The target is a CHY-type domain-containing protein, and the sequence considered here may be a single domain of it. The binder is a nanobody (VHH) of 124 residues. Both chains are numbered sequentially, without an antibody numbering scheme.

Target sequence: MNEIYGETVDNESRCVHWHSPLDVIALKFRCCQRFYACYSCHELTGHTPQRYRLPSQEKVVMCGVCRTPMTFDQYAQLSCPNCSALFNPGCKIHYDMYFQMPN

Starting nanobody: QVQLQESGGGLVQAGGSLRLSCAASEHLSNDYFMGWFRQAPGKEREFVAAIWTIIDYTYYADSVKGRFTISRDNAKRTQYLQMSSLKPEDTAVYYCAAAAPVSEDDPDQIELYWGQGTQVTVSS

Modelled complex:
Amino acid sequence: MNEIYGETVDNESRCVHWHSPLDVIALKFRCCQRFYACYSCHELTGHTPQRYRLPSQEKVVMCGVCRTPMTFDQYAQLSCPNCSALFNPGCKIHYDMYFQMPN
Amino acid sequence: QVQLQESGGGLVQAGGSLRLSCAASEHLSNDYFMGWFRQAPGKEREFVAAIWTIIDYTYYADSVKGRFTISRDNAKRTQYLQMSSLKPEDTAVYYCAAAAPVSEDDPDQIELYWGQGTQVTVSS
């Protein structure tokens, strides 16, 4: 049910761009309401992404291990609230391109 | 490659304060995450506090909100956890963590790196 789009290399959201052991999250994009394995995977669509504001109650991150969506605040603790999988905080998100801080 | 060195732990009475430091052995040019976790005997490691540095956004576990403050000094490659109003249940080994490249040859492979831990003991 919770699909992950992009150039994935396994069933846990690792992709051709980011595939270290803890690169297991996916990102939601507002333009299409789909989860992509990373920011770069979504760029291949040619869509124009819109930034999410923080803080937000929207579930913009998904655990690739158990497919549970979560808010950024939940992700920021670097483990899945459902299955306890550890997350890599790396460049998968491209934070400064994906988020806009409150003014 | 990166090594993290904690300091500042020790024994303190309930209600007291401690400041933990975490120094990095090299500059983390793409600092995405710097934070603190803790582990008490017989329990799983739990999140305490973190800075998401690129977006300058901080998070605290509910159990420490209002009592702990995380900060950083980029020039010294050091982050700090100021702990106040300490309680016996804060007793744990405290670990700092930072995101860094696995190697200079593969800067796109980011992993969490951990310090050795520093013991904090809060007596009543």

The site spans helical residues of the target, including Phe72, Asp73, Ala76 and Tyr95, and loop residues such as Trp18, Leu78 and Pro89. The starting nanobody meets the helical part mainly with CDR2, while CDR1 and CDR3 lie against the loop around Pro89. All structures and changes in binding described here come from a computational model's assessment of each variant, and none is measured. Each design is built on, and compared with, the best one so far, called the baseline.

The first design changes Phe33 to Tyr in CDR1, where the phenylalanine rests against the target's Leu78 and Pro89. With this swap in place, predicted binding is stronger than for the starting nanobody. The tyrosine keeps both contacts. In CDR2, the hydrogen bond to the target's Asp73 passes from Tyr59 to Tyr57, while Tyr57 also reaches the target's Phe72 and Tyr59 its Gln77. The added hydroxyl has no evident partner, so the gain may come from this small resettling of the interface. Tyr33 joins the baseline.

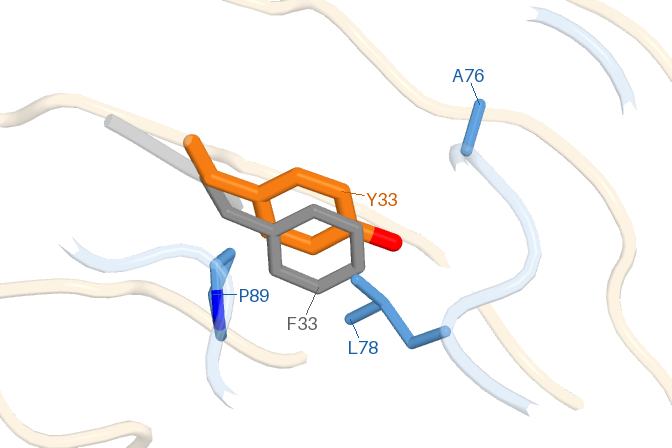
Phe33 to Tyr beside the target's Ala76, Leu78 and Pro89, with the old side chain in gray, the new one in orange and target residues in blue. The close-ups each come from a single predicted structure, whose polar contacts are dashed; the discussion ignores those that don't recur across predictions.

The next design changes Asp108 to Asn and Ile110 to Asp, both in CDR3. Asp108 only grazes the target's Trp18, whereas Ile110 lies against Trp18 and Gly90 and hydrogen-bonds through its backbone to Asn88. The pair greatly weakens predicted binding. The model cannot place this variant reliably, so no new contacts can be read. A charge replacing a hydrophobic contact is a plausible cause, although this design alone cannot separate the swaps.

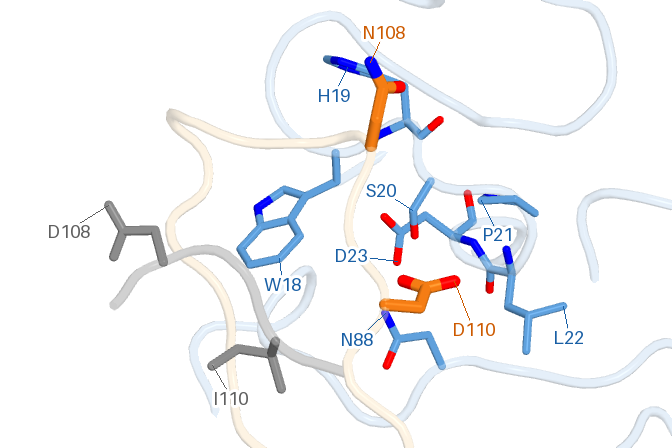
Ile110 to Asp and Asp108 to Asn, overlaid on the baseline pose near the target's Trp18 and Asn88.

Another design combines Ile54 to Asn in CDR2 with Glu111 to Gln in CDR3. Ile54 contacts the target's Asp96, and Glu111 brushes its Asn88. With these swaps, the predicted affinity falls steeply. The binding geometry becomes uncertain, and either the lost nonpolar surface at position 54 or the lost charge at position 111 could be responsible.

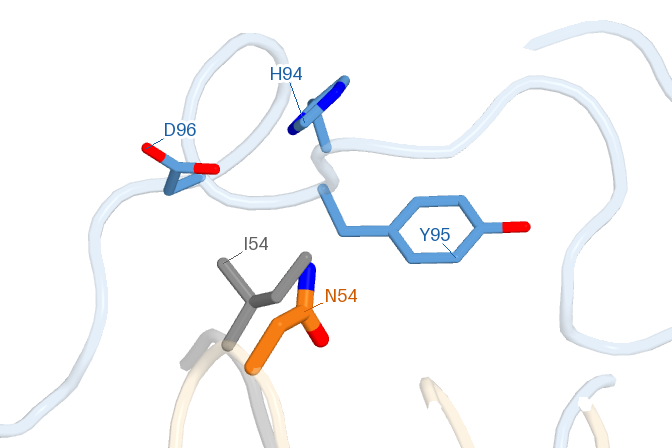
Ile54 to Asn beside the target's His94, Tyr95 and Asp96.

Ile110 to Asp is then made alone, replacing the side chain that meets the target's Trp18 and Gly90. Introducing it sharply decreases the predicted affinity. No dependable pose emerges, and this swap is evidently enough to account for the earlier loss with Asn108. A carboxylate is costly to strip of water and probably gains little in return against a tryptophan ring and a glycine.

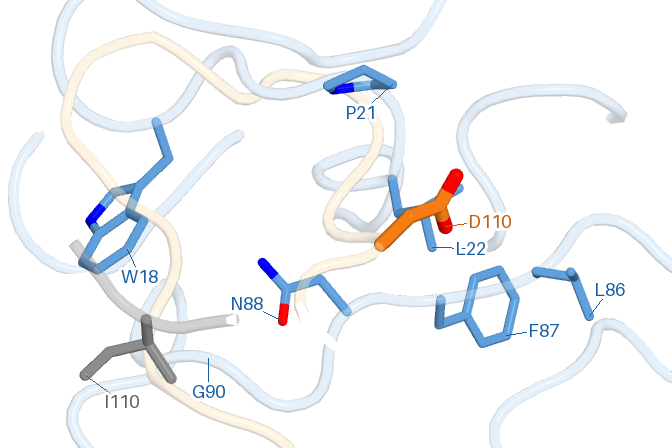
Ile110 to Asp, overlaid on the baseline pose near the target's Trp18, Asn88 and Gly90.

The following design changes Tyr32 to Ser in CDR1 and Tyr57 to Lys in CDR2. Tyr32 touches the target's Cys91, while Tyr57 covers Leu54, Pro55, Phe72 and Asp73 and hydrogen-bonds to the last of these. Following the swaps, predicted binding is reduced. The nanobody adopts a different pose, in which neither new residue keeps a steady contact. Lysine could in principle pair with Asp73, but no such pairing persists, and the loss cannot be assigned to either swap alone.

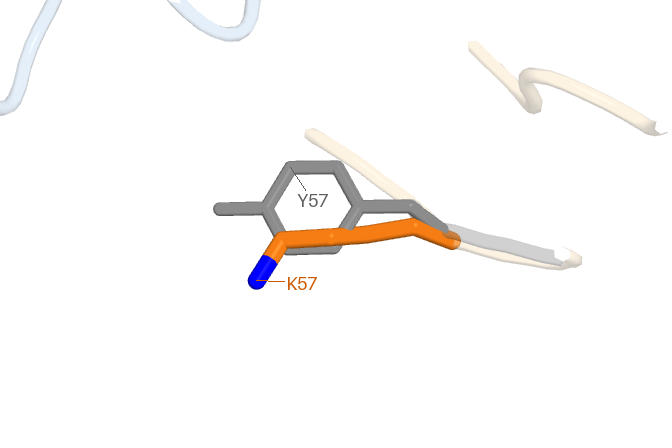
Tyr57 to Lys, with the baseline nanobody overlaid on the new pose and no target residue near enough to be drawn.

Tyr33 to Ile is next paired with Ile55 to Trp. Tyr33 lies on the target's Leu78 and Pro89, and Ile55, in CDR2, sits among its Phe72, Tyr95, Phe99 and Met101. With both in place, predicted binding is much weaker than for the baseline. The model settles on no clear arrangement. Both replacements are hydrophobic, which points to shape: tryptophan may crowd its neighbors, isoleucine may be a poor substitute for a flat ring, or both.

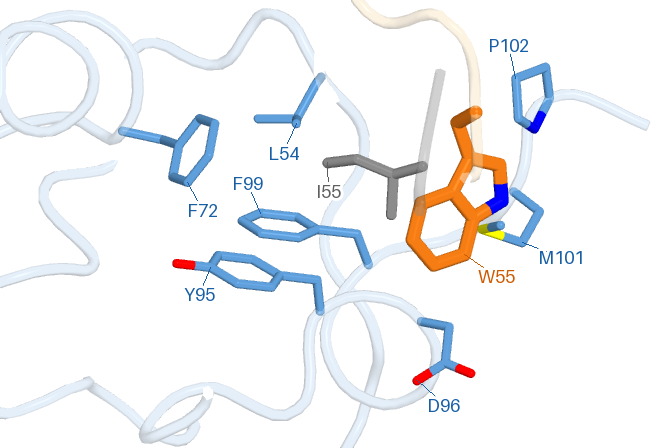
Ile55 to Trp, overlaid on the baseline pose among the target's Phe72, Tyr95, Phe99 and Met101.

A further design changes Tyr57 to Ile and Asp108 to Glu. The tyrosine spans the target's Leu54, Pro55, Phe72 and Asp73, and the aspartate lightly meets Trp18. Together the swaps weaken predicted binding. The resulting pose is too doubtful to interpret. Isoleucine cannot hydrogen-bond to Asp73 through its side chain, which may matter, but the longer acid at position 108 could also contribute.

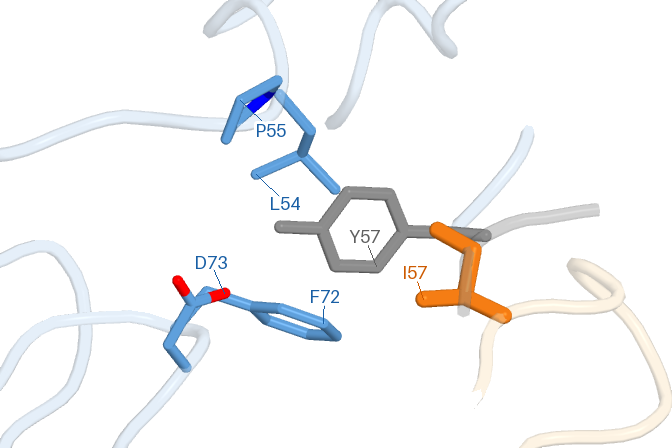
Tyr57 to Ile beside the target's Leu54, Pro55, Phe72 and Asp73.

Asp108 to Asn is then made by itself, at the residue that skims the target's Trp18. With this swap, the predicted affinity stays about where it was. The asparagine lies more fully against Trp18, without a clear benefit. Since it keeps the shape of aspartate, the negative charge appears to be dispensable here. The baseline retains Asp108.

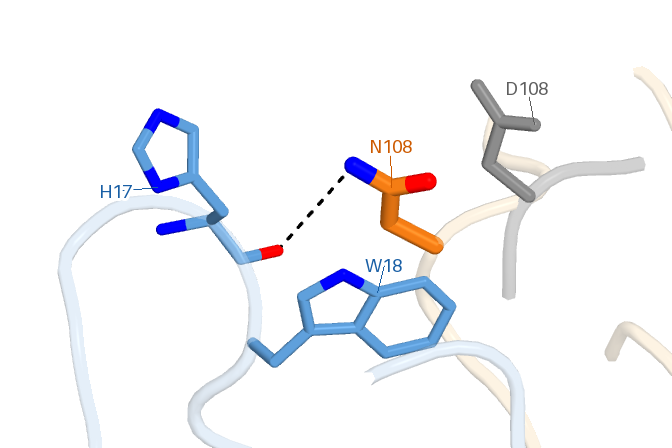
Asp108 to Asn beside the target's His17 and Trp18.

The next swap, Ile55 to Val, concerns the side chain surrounded by the target's Phe72, Tyr95, Phe99 and Met101. Introducing it decreases the predicted affinity. The nanobody's placement is no longer secure. Valine is only one carbon smaller, so this hydrophobic cluster probably needs the full reach of isoleucine, and the earlier design containing Trp55 gives no sign that much greater bulk helps.

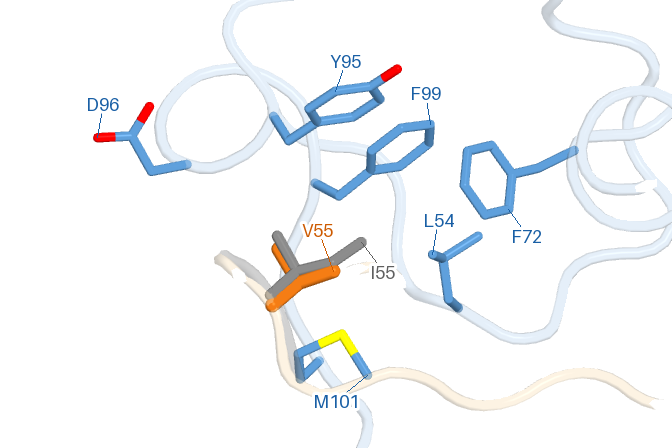
Ile55 to Val among the target's Phe72, Tyr95, Phe99 and Met101.

Another design changes Tyr32 to Arg, replacing the ring that touches the target's Cys91. Following this swap, predicted binding is reduced. The arginine contacts the target's Gly90 and hydrogen-bonds to its backbone, and the binder's Ala99 reaches Pro89. However, Trp52 loses the target's Leu78, and Tyr59 loses Gln77. Accommodating the long, charged side chain may shift the nanobody at a cost that the new hydrogen bond does not repay.

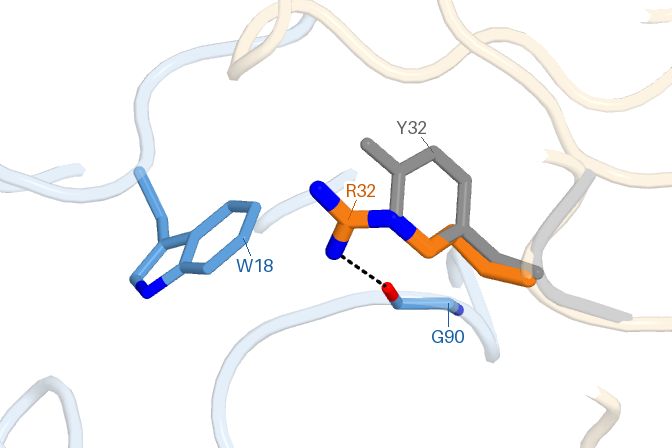
Tyr32 to Arg near the target's Trp18 and Gly90, with the baseline nanobody overlaid on the new pose.

Ile110 to Gly follows, at the residue that contacts the target's Trp18 and Gly90 and bonds through its backbone to Asn88. With this swap in place, predicted binding is far weaker than for the baseline. The model finds no trustworthy placement. Glycine adds no charge, so together with the aspartate result this suggests that the isoleucine side chain itself matters, whether by covering the target or by steadying CDR3.

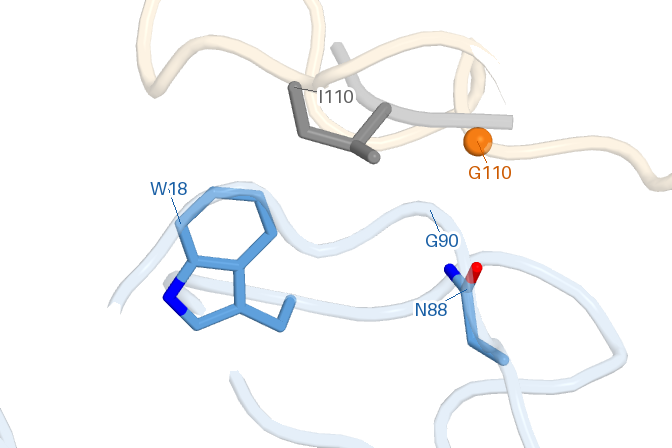
Ile110 to Gly beside the target's Trp18, Asn88 and Gly90.

The next design changes Tyr33 to Leu and, in CDR3, Leu112 to Phe. Both original residues rest on the target's Leu78 and Pro89. The combination greatly weakens predicted binding, and the pose is left unresolved. In effect, an aromatic and an aliphatic side chain trade places over one patch. Their arrangement seems to matter more than their overall hydrophobicity, although neither swap is isolated.

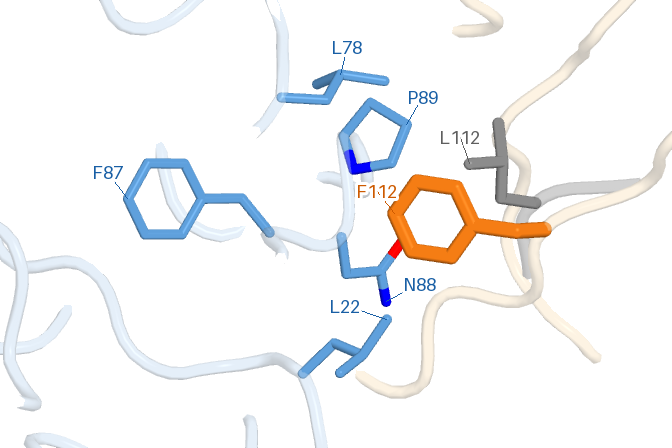
Leu112 to Phe, overlaid on the baseline pose near the target's Leu78, Phe87 and Pro89.

Tyr57 to Gly then removes the side chain that lies across the target's Leu54, Pro55 and Phe72 and bonds to Asp73. With this swap, the predicted affinity falls. The model is unsure where the nanobody sits. The result agrees with the designs containing Lys57 and Ile57, and suggests that tyrosine suits this spot by offering both a ring for the nonpolar residues and a hydroxyl for the acid.

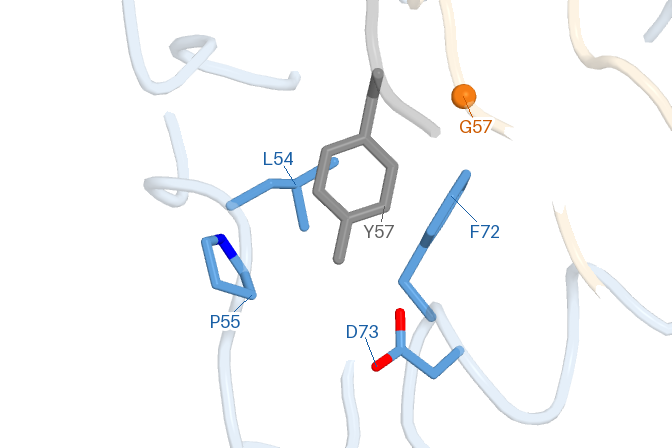
Tyr57 to Gly beside the target's Leu54, Pro55, Phe72 and Asp73.

Ile55 to Val is next combined with Glu111 to Asp. Ile55 occupies the target's cluster around Tyr95 and Phe99, while Glu111 has only a glancing contact with Asn88. Introducing the pair sharply decreases the predicted affinity. No reliable complex is modelled. The loss exceeds that of Val55 alone, so shortening the acid probably adds a penalty, which its slight contact does not explain.

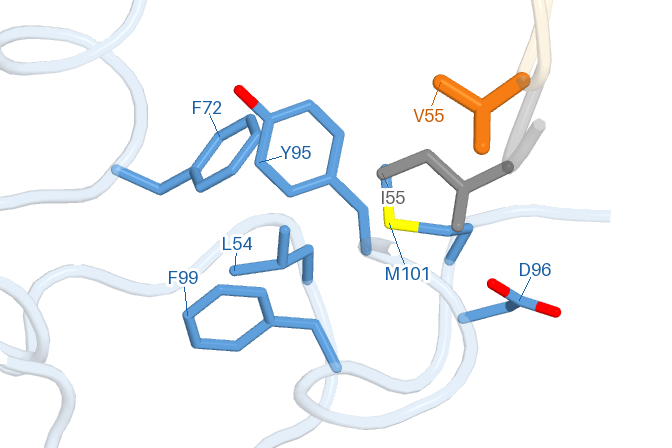
Ile55 to Val among the target's Phe72, Tyr95, Phe99 and Met101.

Another design changes Asp108 to Thr, again at the edge of the target's Trp18. Following this swap, predicted binding is greatly reduced. The pose is uncertain, and so marginal a contact cannot account for the size of the effect. Because asparagine is tolerated, lost charge is an unlikely cause. Threonine, which branches close to the backbone, may instead disturb the conformation of CDR3.

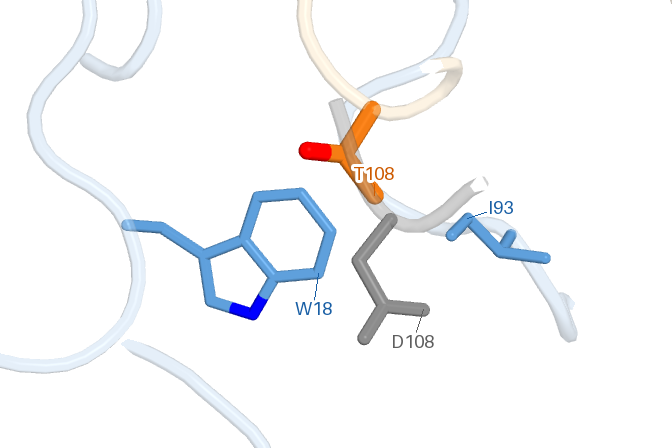
Asp108 to Thr near the target's Trp18 and Ile93.

Ile55 to Val is also paired with Tyr59 to Arg in CDR2. Ile55 meets the target's Phe72, Tyr95, Phe99 and Met101, and Tyr59 lies along its helix at Asp73, Ala76 and Gln77. With both swaps in place, predicted binding is much weaker than for the baseline. The model offers no firm pose. As the loss again exceeds that of Val55 alone, arginine probably substitutes poorly for the ring, despite the nearby negative charge of Asp73.

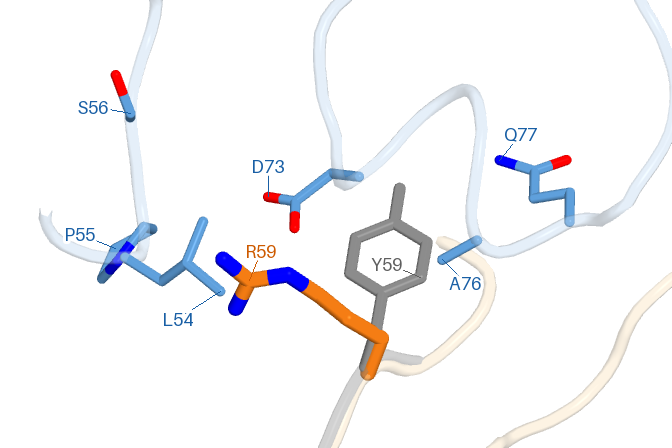
Tyr59 to Arg, overlaid on the baseline pose near the target's Asp73, Ala76 and Gln77.

The next design changes Trp52 to Phe in CDR2 together with Asp108 to Asn. Trp52 sits centrally, touching the target's Phe72, Tyr75, Ala76, Leu78, Pro89 and Tyr95, while Asp108 grazes Trp18. The pair greatly improves predicted binding. Phe52 gives up Leu78 and Pro89 but keeps the other contacts, and Asn108 settles against Trp18. The binder's Tyr33 now hydrogen-bonds to the backbone of the target's Ala76, a role that Trp52 plays in the starting nanobody.

Since Asn108 alone makes little difference, Phe52 is the likely source of the gain, though the two may cooperate. The smaller ring plausibly fits the helical surface better and leaves room for the hydroxyl of Tyr33. Both swaps enter the baseline.

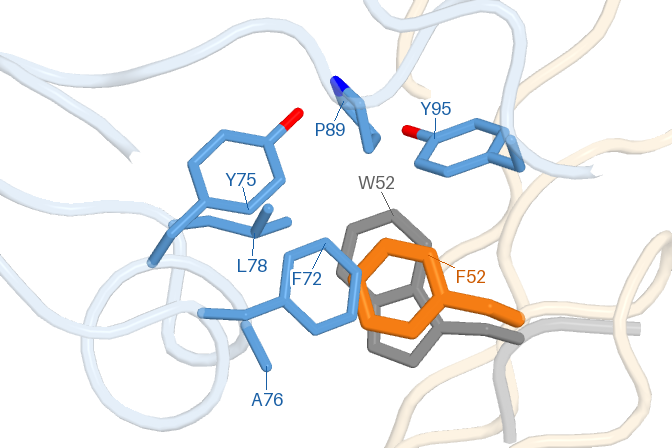
Trp52 to Phe among the target's Phe72, Tyr75, Ala76, Leu78, Pro89 and Tyr95.

On this baseline, Tyr32 to Val and Met34 to Leu are made together in CDR1. Tyr32 touches the target's Cys91, and Met34 has no consistent contact with the target. With these swaps, the predicted affinity rises. Val32 only brushes the target's Gly90, and Leu34 still makes no lasting contact, but the framework residue Phe37 gains the target's Gln77 and Ile54 gains its Tyr95. The benefit therefore seems indirect, perhaps through a better seating of CDR1, and cannot be credited to either swap alone. Both are carried forward.

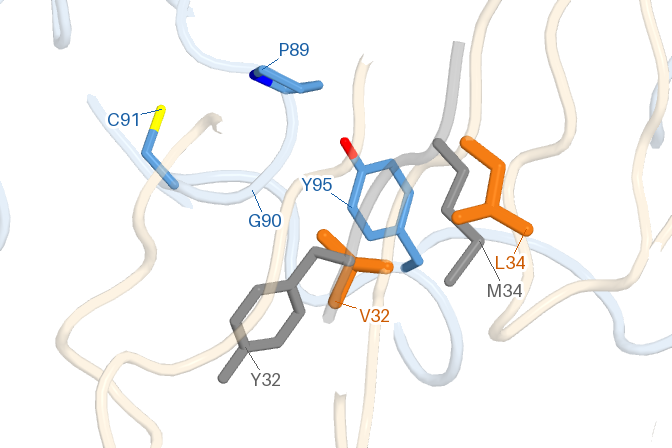
Tyr32 to Val and Met34 to Leu near the target's Pro89, Gly90, Cys91 and Tyr95.

Leu112 to Met then alters the CDR3 residue that rests on the target's Leu78 and Pro89. Introducing it sharply decreases the predicted affinity. Methionine keeps Pro89 but loses Leu78, while the binder's Phe37 parts from Gln77 and Ile55 from Phe99. The branched leucine probably fits this patch in a way that a flexible, linear side chain does not, and so helps to seat the wider interface.

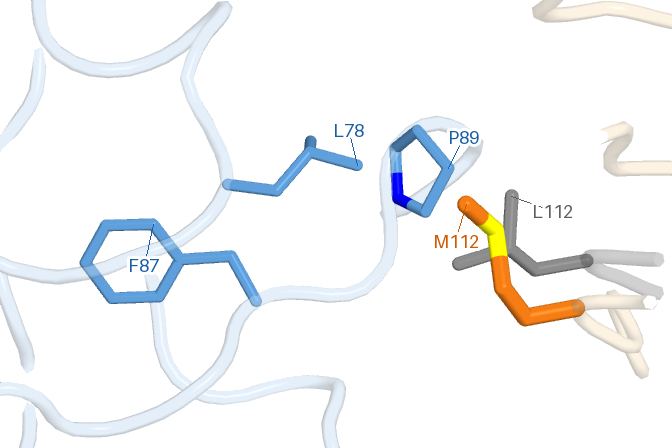
Leu112 to Met beside the target's Leu78, Phe87 and Pro89.

The best design overall is thus the baseline carrying Tyr32 to Val, Phe33 to Tyr, Met34 to Leu, Trp52 to Phe and Asp108 to Asn. It is predicted to bind far better than the starting nanobody, and its interface is modelled with confidence.

Final nanobody: QVQLQESGGGLVQAGGSLRLSCAASEHLSNDVYLGWFRQAPGKEREFVAAIFTIIDYTYYADSVKGRFTISRDNAKRTQYLQMSSLKPEDTAVYYCAAAAPVSEDDPNQIELYWGQGTQVTVSS

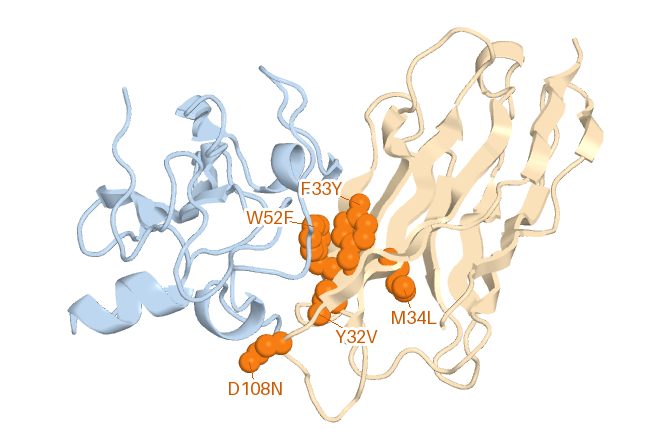
The whole final complex, with the target in pale blue, the nanobody in pale orange and the side chains that differ from the start as orange spheres.

For this target, the predictions favor a closely fitted, largely hydrophobic surface with a few well-placed tyrosines. In CDR2, they favor phenylalanine at position 52 against the target's Phe72, Tyr75, Ala76 and Tyr95, and isoleucine at 55 against Tyr95, Phe99 and Met101. Tyr57 supplies a ring and a hydrogen bond to the target's Asp73, with Ile54 and Tyr59 alongside on less direct evidence. The target's Leu78 and Pro89 are best covered by tyrosine at 33, which also bonds to the backbone of Ala76, and leucine at 112. Ile110 lies against the target's Gly90, and the framework's Phe37 and Phe47 meet its Gln77.

At the margins, the predictions favor Val32 and Leu34 as a pair, accept aspartate or asparagine at 108, and give no reason to change Glu111. They disfavor shortening Ile55, removing the ring at 57, replacing Ile110 with aspartate or glycine, and placing arginine at 32, threonine at 108 or methionine at 112. Side-chain shape appears decisive, since even conservative swaps can move predicted binding a long way.